The starting design was a 66-residue minibinder set against a lumazine-binding protein from Flavobacteriaceae.

Target: MMRYILVLFLLVSFRLNAQTDDEIAAKQAVVQFFEGFHKKDSTLMQEVVHKDIILQTTYINKKGEATLRNQDAKGFIKAVVSRAETPIWTEKILSYNVQVDGNMANVWTPYEFWLDGKFLHCGVNSFQLFKDNGKWKIIYLIDTRRKDDCQE

Starting design: QSALEAELAALEKEELALNQRQVAIFVHGDDSENDTDEEYDMLEAQLAVVQAKEAVVKAQIEALSQ

Predicted starting complex, target first:
């Protein structure tokens, strides 16, 4: 009786630790994406980006219209890593909110974007990740952007 | 072959410049003086043309290496 209770406790503890590990790893993939973004390092970005990633932004344009833009992922990474030293691009991540279910994760990141130390816009990044052969990779990134109603 | 390689390098430089401007719009959004929606669409079309030209030149270089 005691032996089965101990084995069950160990199995439950192992599963809870595995869930926590996946939450940490999914978050770390997004952290590495932004590290590569800021350092202009294509290797850091490509390691955590799935080859079939979709990149989008959505905003209300100057005419008051809801707008959705797609961006080619290879072009995005190439432009990011080859950009000039100035102006300095800063994505300031305010928080990481992580959800994991099996081989899928969401990472919700309220953010501010600063250009040469001046505030430009804010919004939220919504990352979808897939665990590809034991490694978390970003398969979808959409953000919002606006100049007001920013999260503190 | 060197003429084709020079043409490809020029096309790749043009593509990078167009792509950098398009990505800057994607990341930054509109500035106070410009409506960048039309510019983004024009850059997309220009990139498609440059990329098509690159594909032709790459195929020509590949054919010479056979």
């Amino acid at each position: 009786m005691m032996r089965y209770i101990l084995v069950l406790f160990l199995l439950v503890s192992f599963r809870l630790n595995a869930q926590t590990d996946d939450e940490i790893a999914a978050k770390q993939a997004v952290v590495q994406f932004f590290e590569g973004f800021h350092k202009k390092d294509s290797t850091l970005m490509q390691e955590v980006v799935h080859k079939d990633i979709i990149l989008q932004t959505t905003y209300i344009n100057k005419k008051g219209e809801a707008t959705l833009r797609n961006q080619d992922a290879k072009g995005f990474i190439k432009a990011v890593v080859s950009r000039a030293e100035t102006p300095i691009w800063t994505e300031k991540i305010l928080s990481y909110n992580v959800q994991v279910d099996g081989n899928m994760a969401n990472v919700w990141t309220p953010y501010e974007f600063w250009l040469d130390g001046k505030f430009l816009h804010c919004g939220v990044n919504s990352f979808q990740l897939f665990k590809d052969n034991g490694k978390w990779k970003i398969i979808y990134l959409i953000d919002t952007r606006r100049k007001d109603d920013c999260q503190e | 072959q060197s003429a084709l390689e020079a043409e490809l390098a020029a096309l790749e430089k043009e593509e990078l410049a167009l792509n950098q401007r398009q990505v800057a719009i994607f990341v930054h959004g509109d500035d106070s003086e410009n409506d960048t929606d039309e510019e983004y669409d024009m850059l997309e079309a220009q990139l498609a043309v440059v990329q098509a030209k690159e594909a032709v030149v790459k195929a020509q270089i590949e054919a010479l290496s056979q």

The binder's first helix laid Leu16, Asn19, Gln20 and Val23 along a target helix running through Gly75 to Ser82. At its tip, Phe26 lay against the target's Leu55, Gln56, Thr57, Arg69, Gln71 and Phe76, while Val27 and His28 met the target's Trp89 and Phe113. The following loop touched the target's Lys62, and Asp37, Tyr40 and Asp41 of the binder's second helix gathered around the target's Arg69.

All structures and binding changes here were computational predictions, not experimental observations.

## Design 1: position 33

Taken alone, glutamate 33 to aspartate gave a variant predicted to bind about as tightly as the starting design. The shorter loop residue kept its charge and turned a glancing contact with the target's Lys62 into a backbone hydrogen bond, but the binder's Val27 and His28 lost hydrogen bonds. The starting sequence remained the working design, the best so far and the base for further edits.

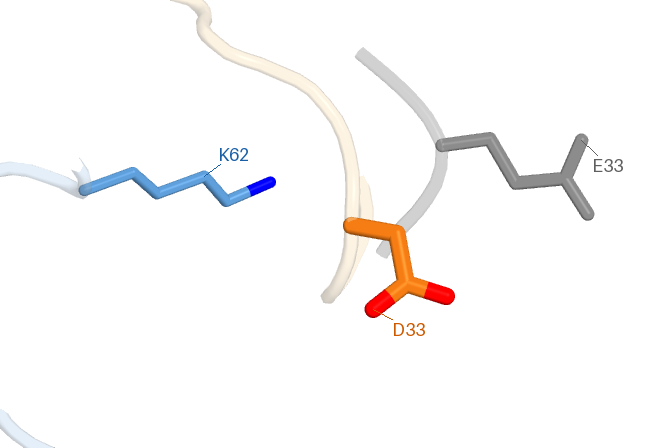
Glutamate 33 to aspartate beside the target's Lys62, with the old side chain gray, the new one orange and target residues blue. Dashes in these pictures mark polar contacts in a single prediction; a bond that most other predictions lack is treated as absent in the text.

## Design 2: positions 16, 22 and 33

What leucine 16 to methionine, glutamine 22 to phenylalanine and glutamate 33 to methionine did was sharply reduce predicted binding. Met16 kept the target's Lys78 but lost Ser82, Phe22 only grazed the target's Gln71, and Met33 rested on its Tyr59. The binder's Phe26 also lost the target's Leu55 and Gln56. Trading polar residues for greasy ones that found little to cover may have been costly, though no edit was isolated. All were dropped.

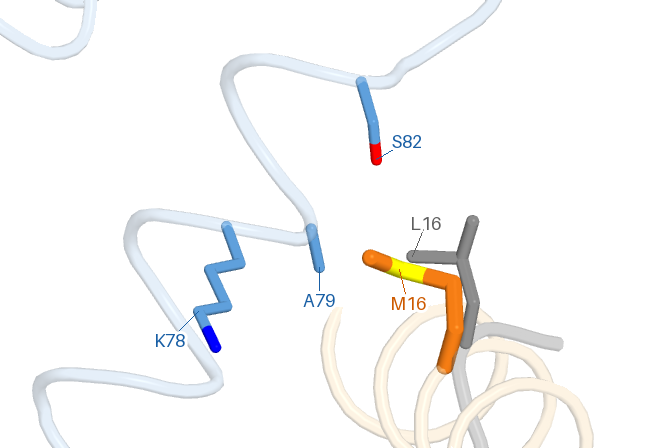
Leucine 16 to methionine near the target's Lys78, Ala79 and Ser82.

## Design 3: positions 26, 28 and 36

According to the prediction, phenylalanine 26 to leucine, histidine 28 to asparagine and threonine 36 to alanine made the binder no better or worse at holding the target. Leu26 retained only the target's Thr57, Asn28 largely withdrew from the Trp89 patch, and position 36 had no steady contact either way. The binder's Asp31 gained a salt bridge to the target's Lys147, but the contacts did not readily explain why so much packing could go. The working design stood.

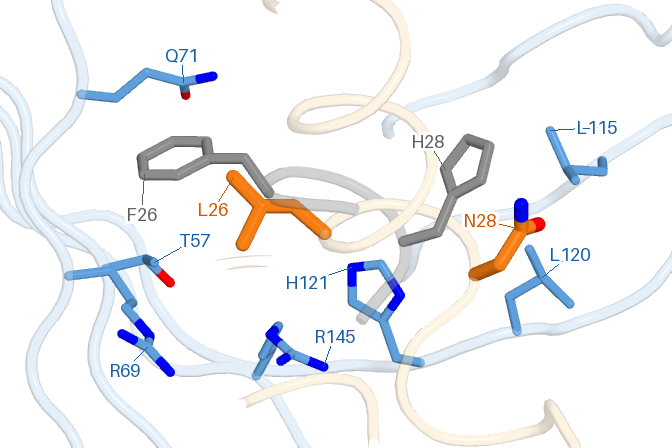
Phenylalanine 26 to leucine and histidine 28 to asparagine, with the target's Thr57, Arg69, Gln71, Leu115 and Leu120.

## Design 4: positions 25, 26 and 41

Against the target, the form with isoleucine 25 to leucine, phenylalanine 26 to methionine and aspartate 41 to glutamine performed worse in prediction than the working design. Leu25 lost a faint touch on the target's Arg145. Met26 packed only against the target's Gln71, and neutral Gln41 gave up the salt bridge to its Arg69. The cost could not be assigned to any one loss, and the edits were discarded.

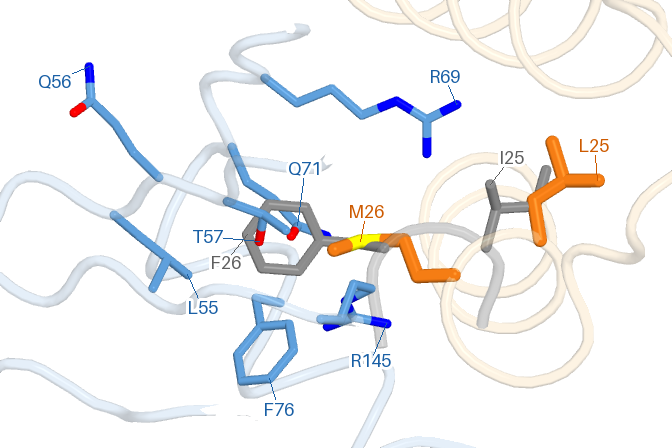
Phenylalanine 26 to methionine and isoleucine 25 to leucine, with the target's Leu55, Thr57, Gln71, Phe76 and Arg145.

## Design 5: position 32

Serine 32 to glutamate, when placed in the working design, left predicted binding about where it was. The residue went from brushing the target's Lys62 to a backbone hydrogen bond with it, but the new negative charge formed no salt bridge. The edit was not kept.

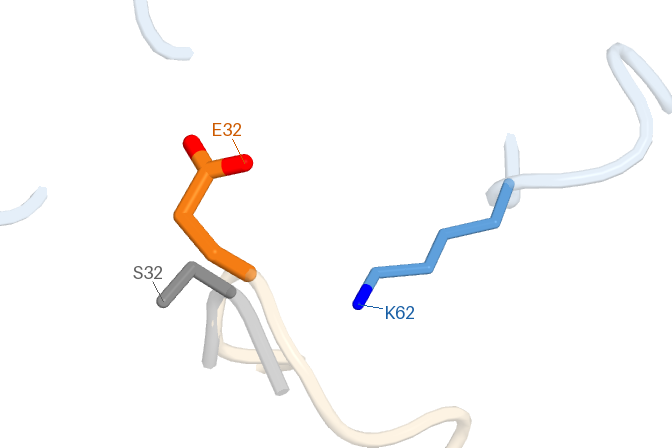
Serine 32 to glutamate beside the target's Lys62.

## Design 6: positions 16, 33 and 34

Once leucine 16 to methionine, glutamate 33 to phenylalanine and asparagine 34 to histidine were introduced, the binder was predicted to be neither tighter nor weaker. Met16 and Phe33 had no steady partners, and His34 lost the backbone hydrogen bond to the target's Lys62. These contacts seemed dispensable, which also suggested that Met16 alone had not caused the drop in design 2. Nothing was carried forward.

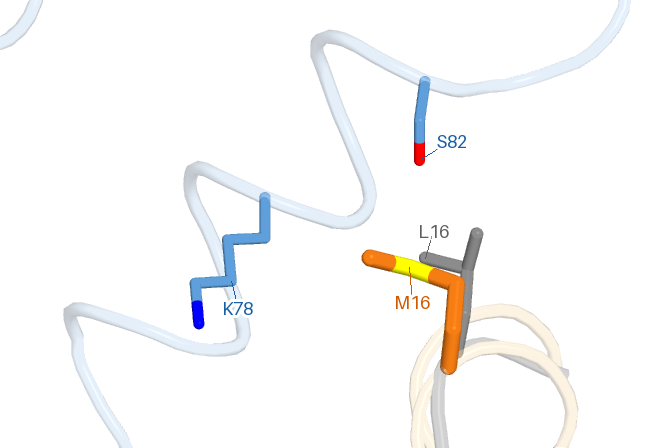
Leucine 16 to methionine near the target's Lys78 and Ser82.

## Design 7: positions 19, 30 and 33

Taken together, asparagine 19 to aspartate, aspartate 30 to proline and glutamate 33 to aspartate gave a variant expected to bind less tightly than the working design. Asp19 lost the hydrogen bond to the target's Gly75 backbone, plausibly because a carboxylate cannot donate one as an amide can. Pro30 shifted from the target's Lys62 to Tyr59 and Arg145. Asp33 only skimmed Lys62 and had been harmless alone, so suspicion fell on the other two edits. The set was dropped.

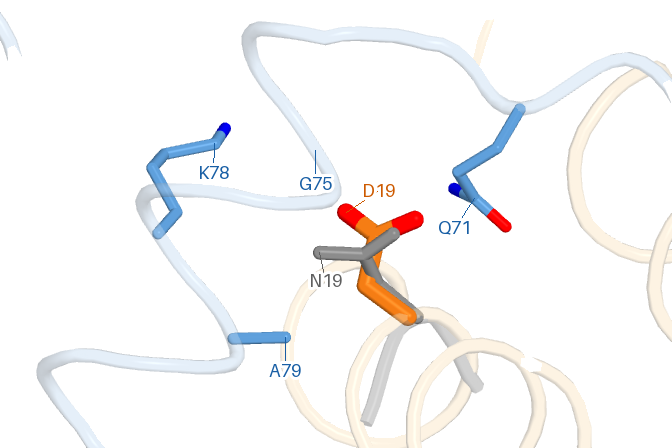
Asparagine 19 to aspartate near the target's Gly75, Lys78 and Ala79.

## Design 8: position 24

What alanine 24 to valine did, basically, was leave predicted binding as it was. Alanine, near the tip of the first helix, had scarcely reached the target's Trp89. The larger valine settled against it, but the binder's Phe26 lost its backbone hydrogen bond to the target's Arg145. The working design was unchanged.

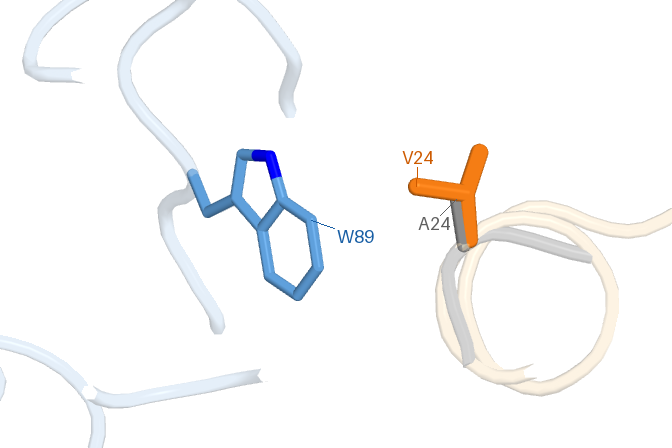
Alanine 24 to valine beside the target's Trp89.

## Design 9: position 24

According to the prediction, alanine 24 to proline made the binder better at holding the target. Proline also packed against the target's Trp89. The binder's Ile25 gained a backbone hydrogen bond to the target's Arg145 and Val27 reached the target's Phe37, although Gln20, Val27 and His28 lost hydrogen bonds.

Since valine had reached Trp89 without benefit, contact alone was an unlikely explanation. Proline's ring stacks well on aromatic faces and restricts the backbone, which may have shaped the helix tip favorably. This became the working design.

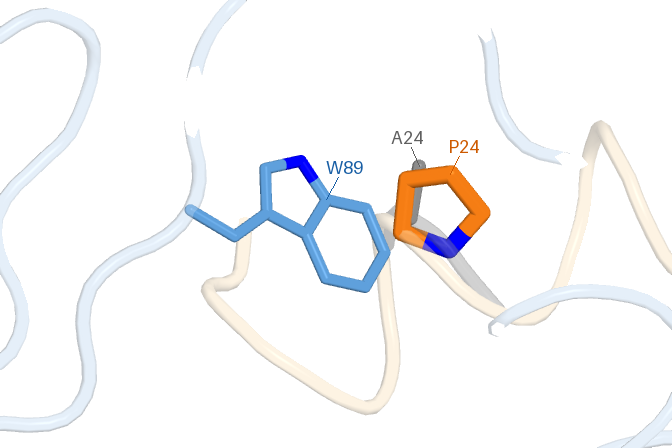
Alanine 24 to proline beside the target's Trp89.

## Design 10: position 23

Against the target, the valine 23 to isoleucine form was predicted to perform worse than the working design. Isoleucine kept the target's Phe76 and Ala79 and added Gln71, so no lost contact explained the result. The extra carbon may have crowded a space that valine already filled. Val23 stayed.

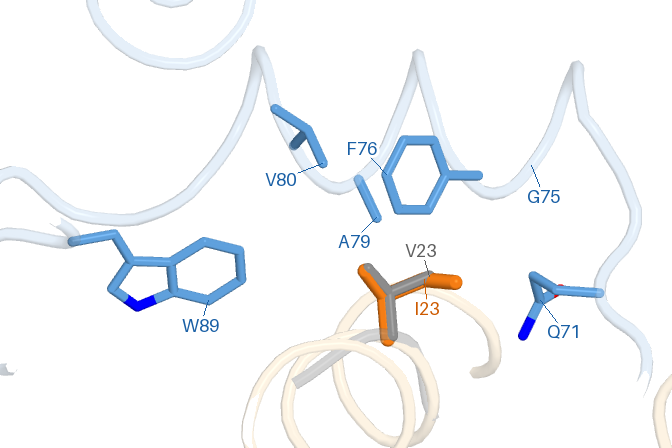
Valine 23 to isoleucine among the target's Gln71, Phe76, Ala79 and Trp89.

## Design 11: positions 20, 26 and 27

Glutamine 20 to asparagine, phenylalanine 26 to glutamate and valine 27 to histidine, when placed in the working design, shifted predicted binding very unfavorably. The variant could not be placed reliably on the target, so its contacts were unknown. Gln20 had hydrogen-bonded to the target's Ser82, and Phe26 and Val27 had covered a largely nonpolar surface around its Phe76. Burying charged or polar groups there would cost them their water, a plausible reason for the decline. The edits were discarded.

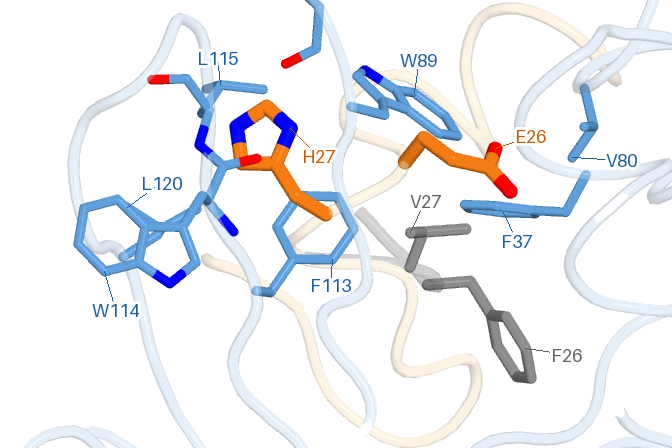
Phenylalanine 26 to glutamate and valine 27 to histidine, laid onto the earlier design's pose, with the target's Phe37, Val80, Trp89 and Phe113.

## Design 12: positions 28, 40 and 41

Once histidine 28 to leucine, tyrosine 40 to tryptophan and aspartate 41 to tryptophan were introduced, modelled binding became neither tighter nor weaker. Leu28 covered the same target residues as histidine: Trp89, Phe113, Leu115 and Leu120. Trp40 still leaned on the target's Arg69 but lost the hydrogen bonds to Asn70 and Gln71, and Trp41 gave up the Arg69 salt bridge. Those polar links appeared replaceable, perhaps helped by a new hydrogen bond from the binder's Thr36 to Arg69. The working design stood.

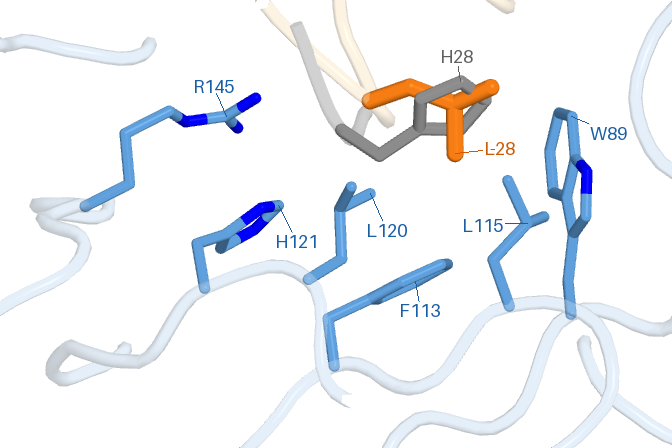
Histidine 28 to leucine among the target's Trp89, Phe113, Leu115 and Leu120.

## Design 13: positions 27, 28 and 33

Taken together, valine 27 to methionine, histidine 28 to serine and glutamate 33 to serine yielded a variant predicted to bind less tightly than the working design. Met27 kept valine's aromatic partners, and Ser33 remained marginal. Ser28 made a backbone hydrogen bond to the target's His121 but left the Trp89 patch. Asn28 had lost that packing without penalty in design 3, so the bulkier Met27 may have contributed. None was kept.

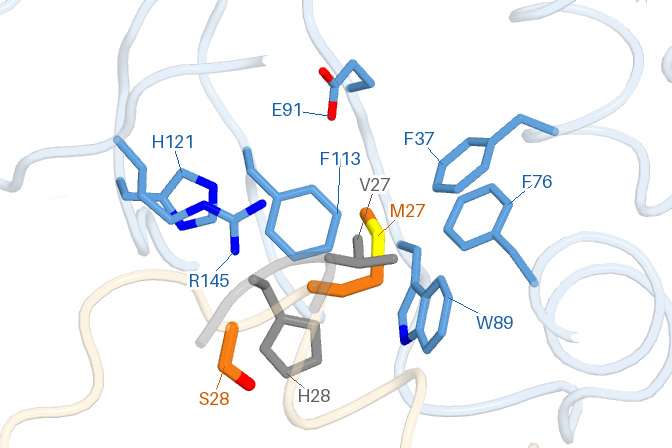
Valine 27 to methionine and histidine 28 to serine, with the target's Phe37, Phe76, Trp89, Phe113 and His121.

## Design 14: positions 26, 31 and 37

What phenylalanine 26 to tryptophan, aspartate 31 to threonine and aspartate 37 to histidine did was reduce predicted binding. The larger Trp26 lost the target's Leu55 and Arg69, while Thr31, like aspartate, made only light contacts. The binder's His37 surrendered the salt bridge to the target's Arg69 and hydrogen bonds to its Tyr59, Asn61 and Arg69. Either an oversized ring or the missing acid could have been responsible. The set was dropped.

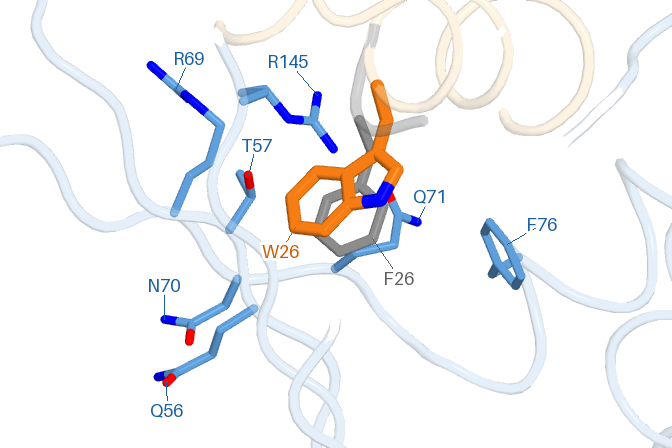
Phenylalanine 26 to tryptophan among the target's Gln56, Thr57, Arg69, Gln71 and Phe76.

## Design 15: positions 19, 26 and 28

According to the prediction, asparagine 19 to phenylalanine, phenylalanine 26 to tyrosine and histidine 28 to methionine made the binder better at holding the target. Phe19 lay over the target's Gly75, where the absent side chain leaves room for a ring, and reached Asp72. Tyr26 kept phenylalanine's packing and added hydrogen bonds to the backbone of the target's Gln56 and Thr57. Met28 covered histidine's patch with a flexible, nonpolar chain. Each was a plausible contributor, and all three joined Pro24 in the working design.

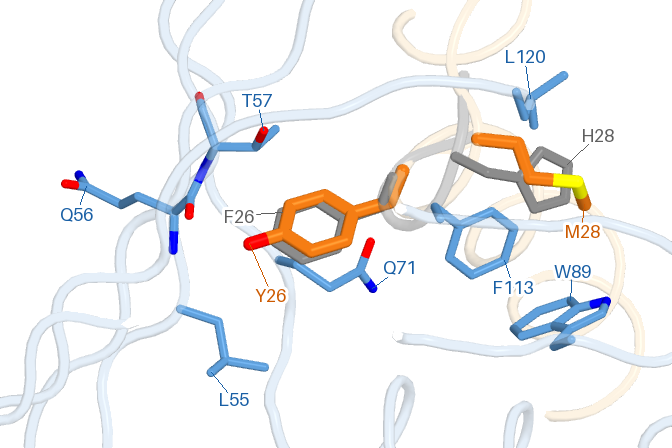
Phenylalanine 26 to tyrosine and histidine 28 to methionine, with the target's Gln56, Thr57, Trp89, Phe113 and Leu120.

## Design 16: position 26

Against the target, the tyrosine 26 to isoleucine form was predicted to perform on a par with the working design. Isoleucine packed only on the target's Thr57 and Arg69. It kept the backbone hydrogen bond to Arg145 but lost those to Gln56 and Thr57. Tyrosine's extra contacts thus seemed unnecessary, hinting that the previous gain owed more to Phe19 or Met28. Tyr26 stayed.

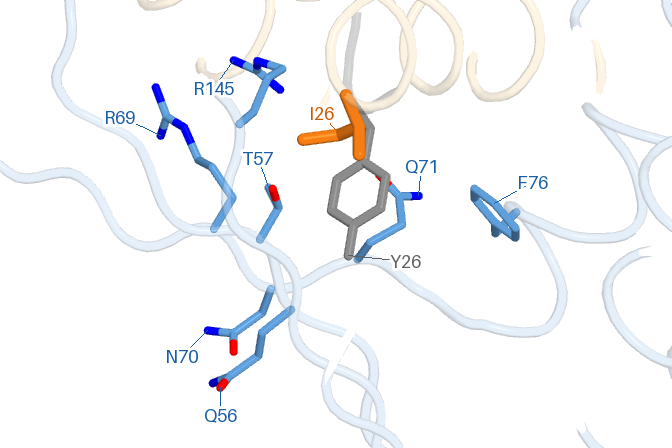
Tyrosine 26 to isoleucine among the target's Gln56, Thr57, Arg69, Gln71 and Arg145.

## What the target favored

Design 15 was the best overall. It carried Phe19, Pro24, Tyr26 and Met28, had a confidently modelled interface, and was predicted to bind far better than the start.

Final design: QSALEAELAALEKEELALFQRQVPIYVMGDDSENDTDEEYDMLEAQLAVVQAKEAVVKAQIEALSQ

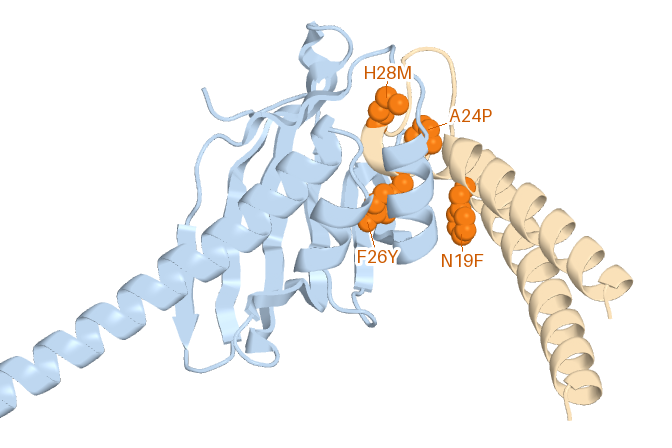
The whole final complex, with the target pale blue, the binder pale orange and side chains that differ from the start as orange spheres.

The predictions placed the heart of the interface at the end of the binder's first helix. They favored proline at 24 against the target's Trp89, the only gain traced to a single edit, and compact valines at 23 and 27. Position 26 accepted tyrosine, phenylalanine, isoleucine or leucine, so a ring was optional. Phenylalanine at 19 over the target's Gly75 and methionine at 28 on the Trp89 patch were favored as part of a group, though 28 also tolerated other residues.

Around that core, the best design kept Gln20 and Gln22 bonded to the target's Ser82 and Gln71, and Asp37 paired with its Arg69. Binder positions 40 and 41 seemed more forgiving, and edits at 32 to 34 brought no gain.

The predictions argued most directly against enlarging Val23 to isoleucine. With less certainty, because the edits came in groups, they disfavored glutamate at 26 with histidine at 27, tryptophan or methionine at 26, methionine at 27, phenylalanine at 22, aspartate at 19, proline at 30 and removal of the binder's acid at 37.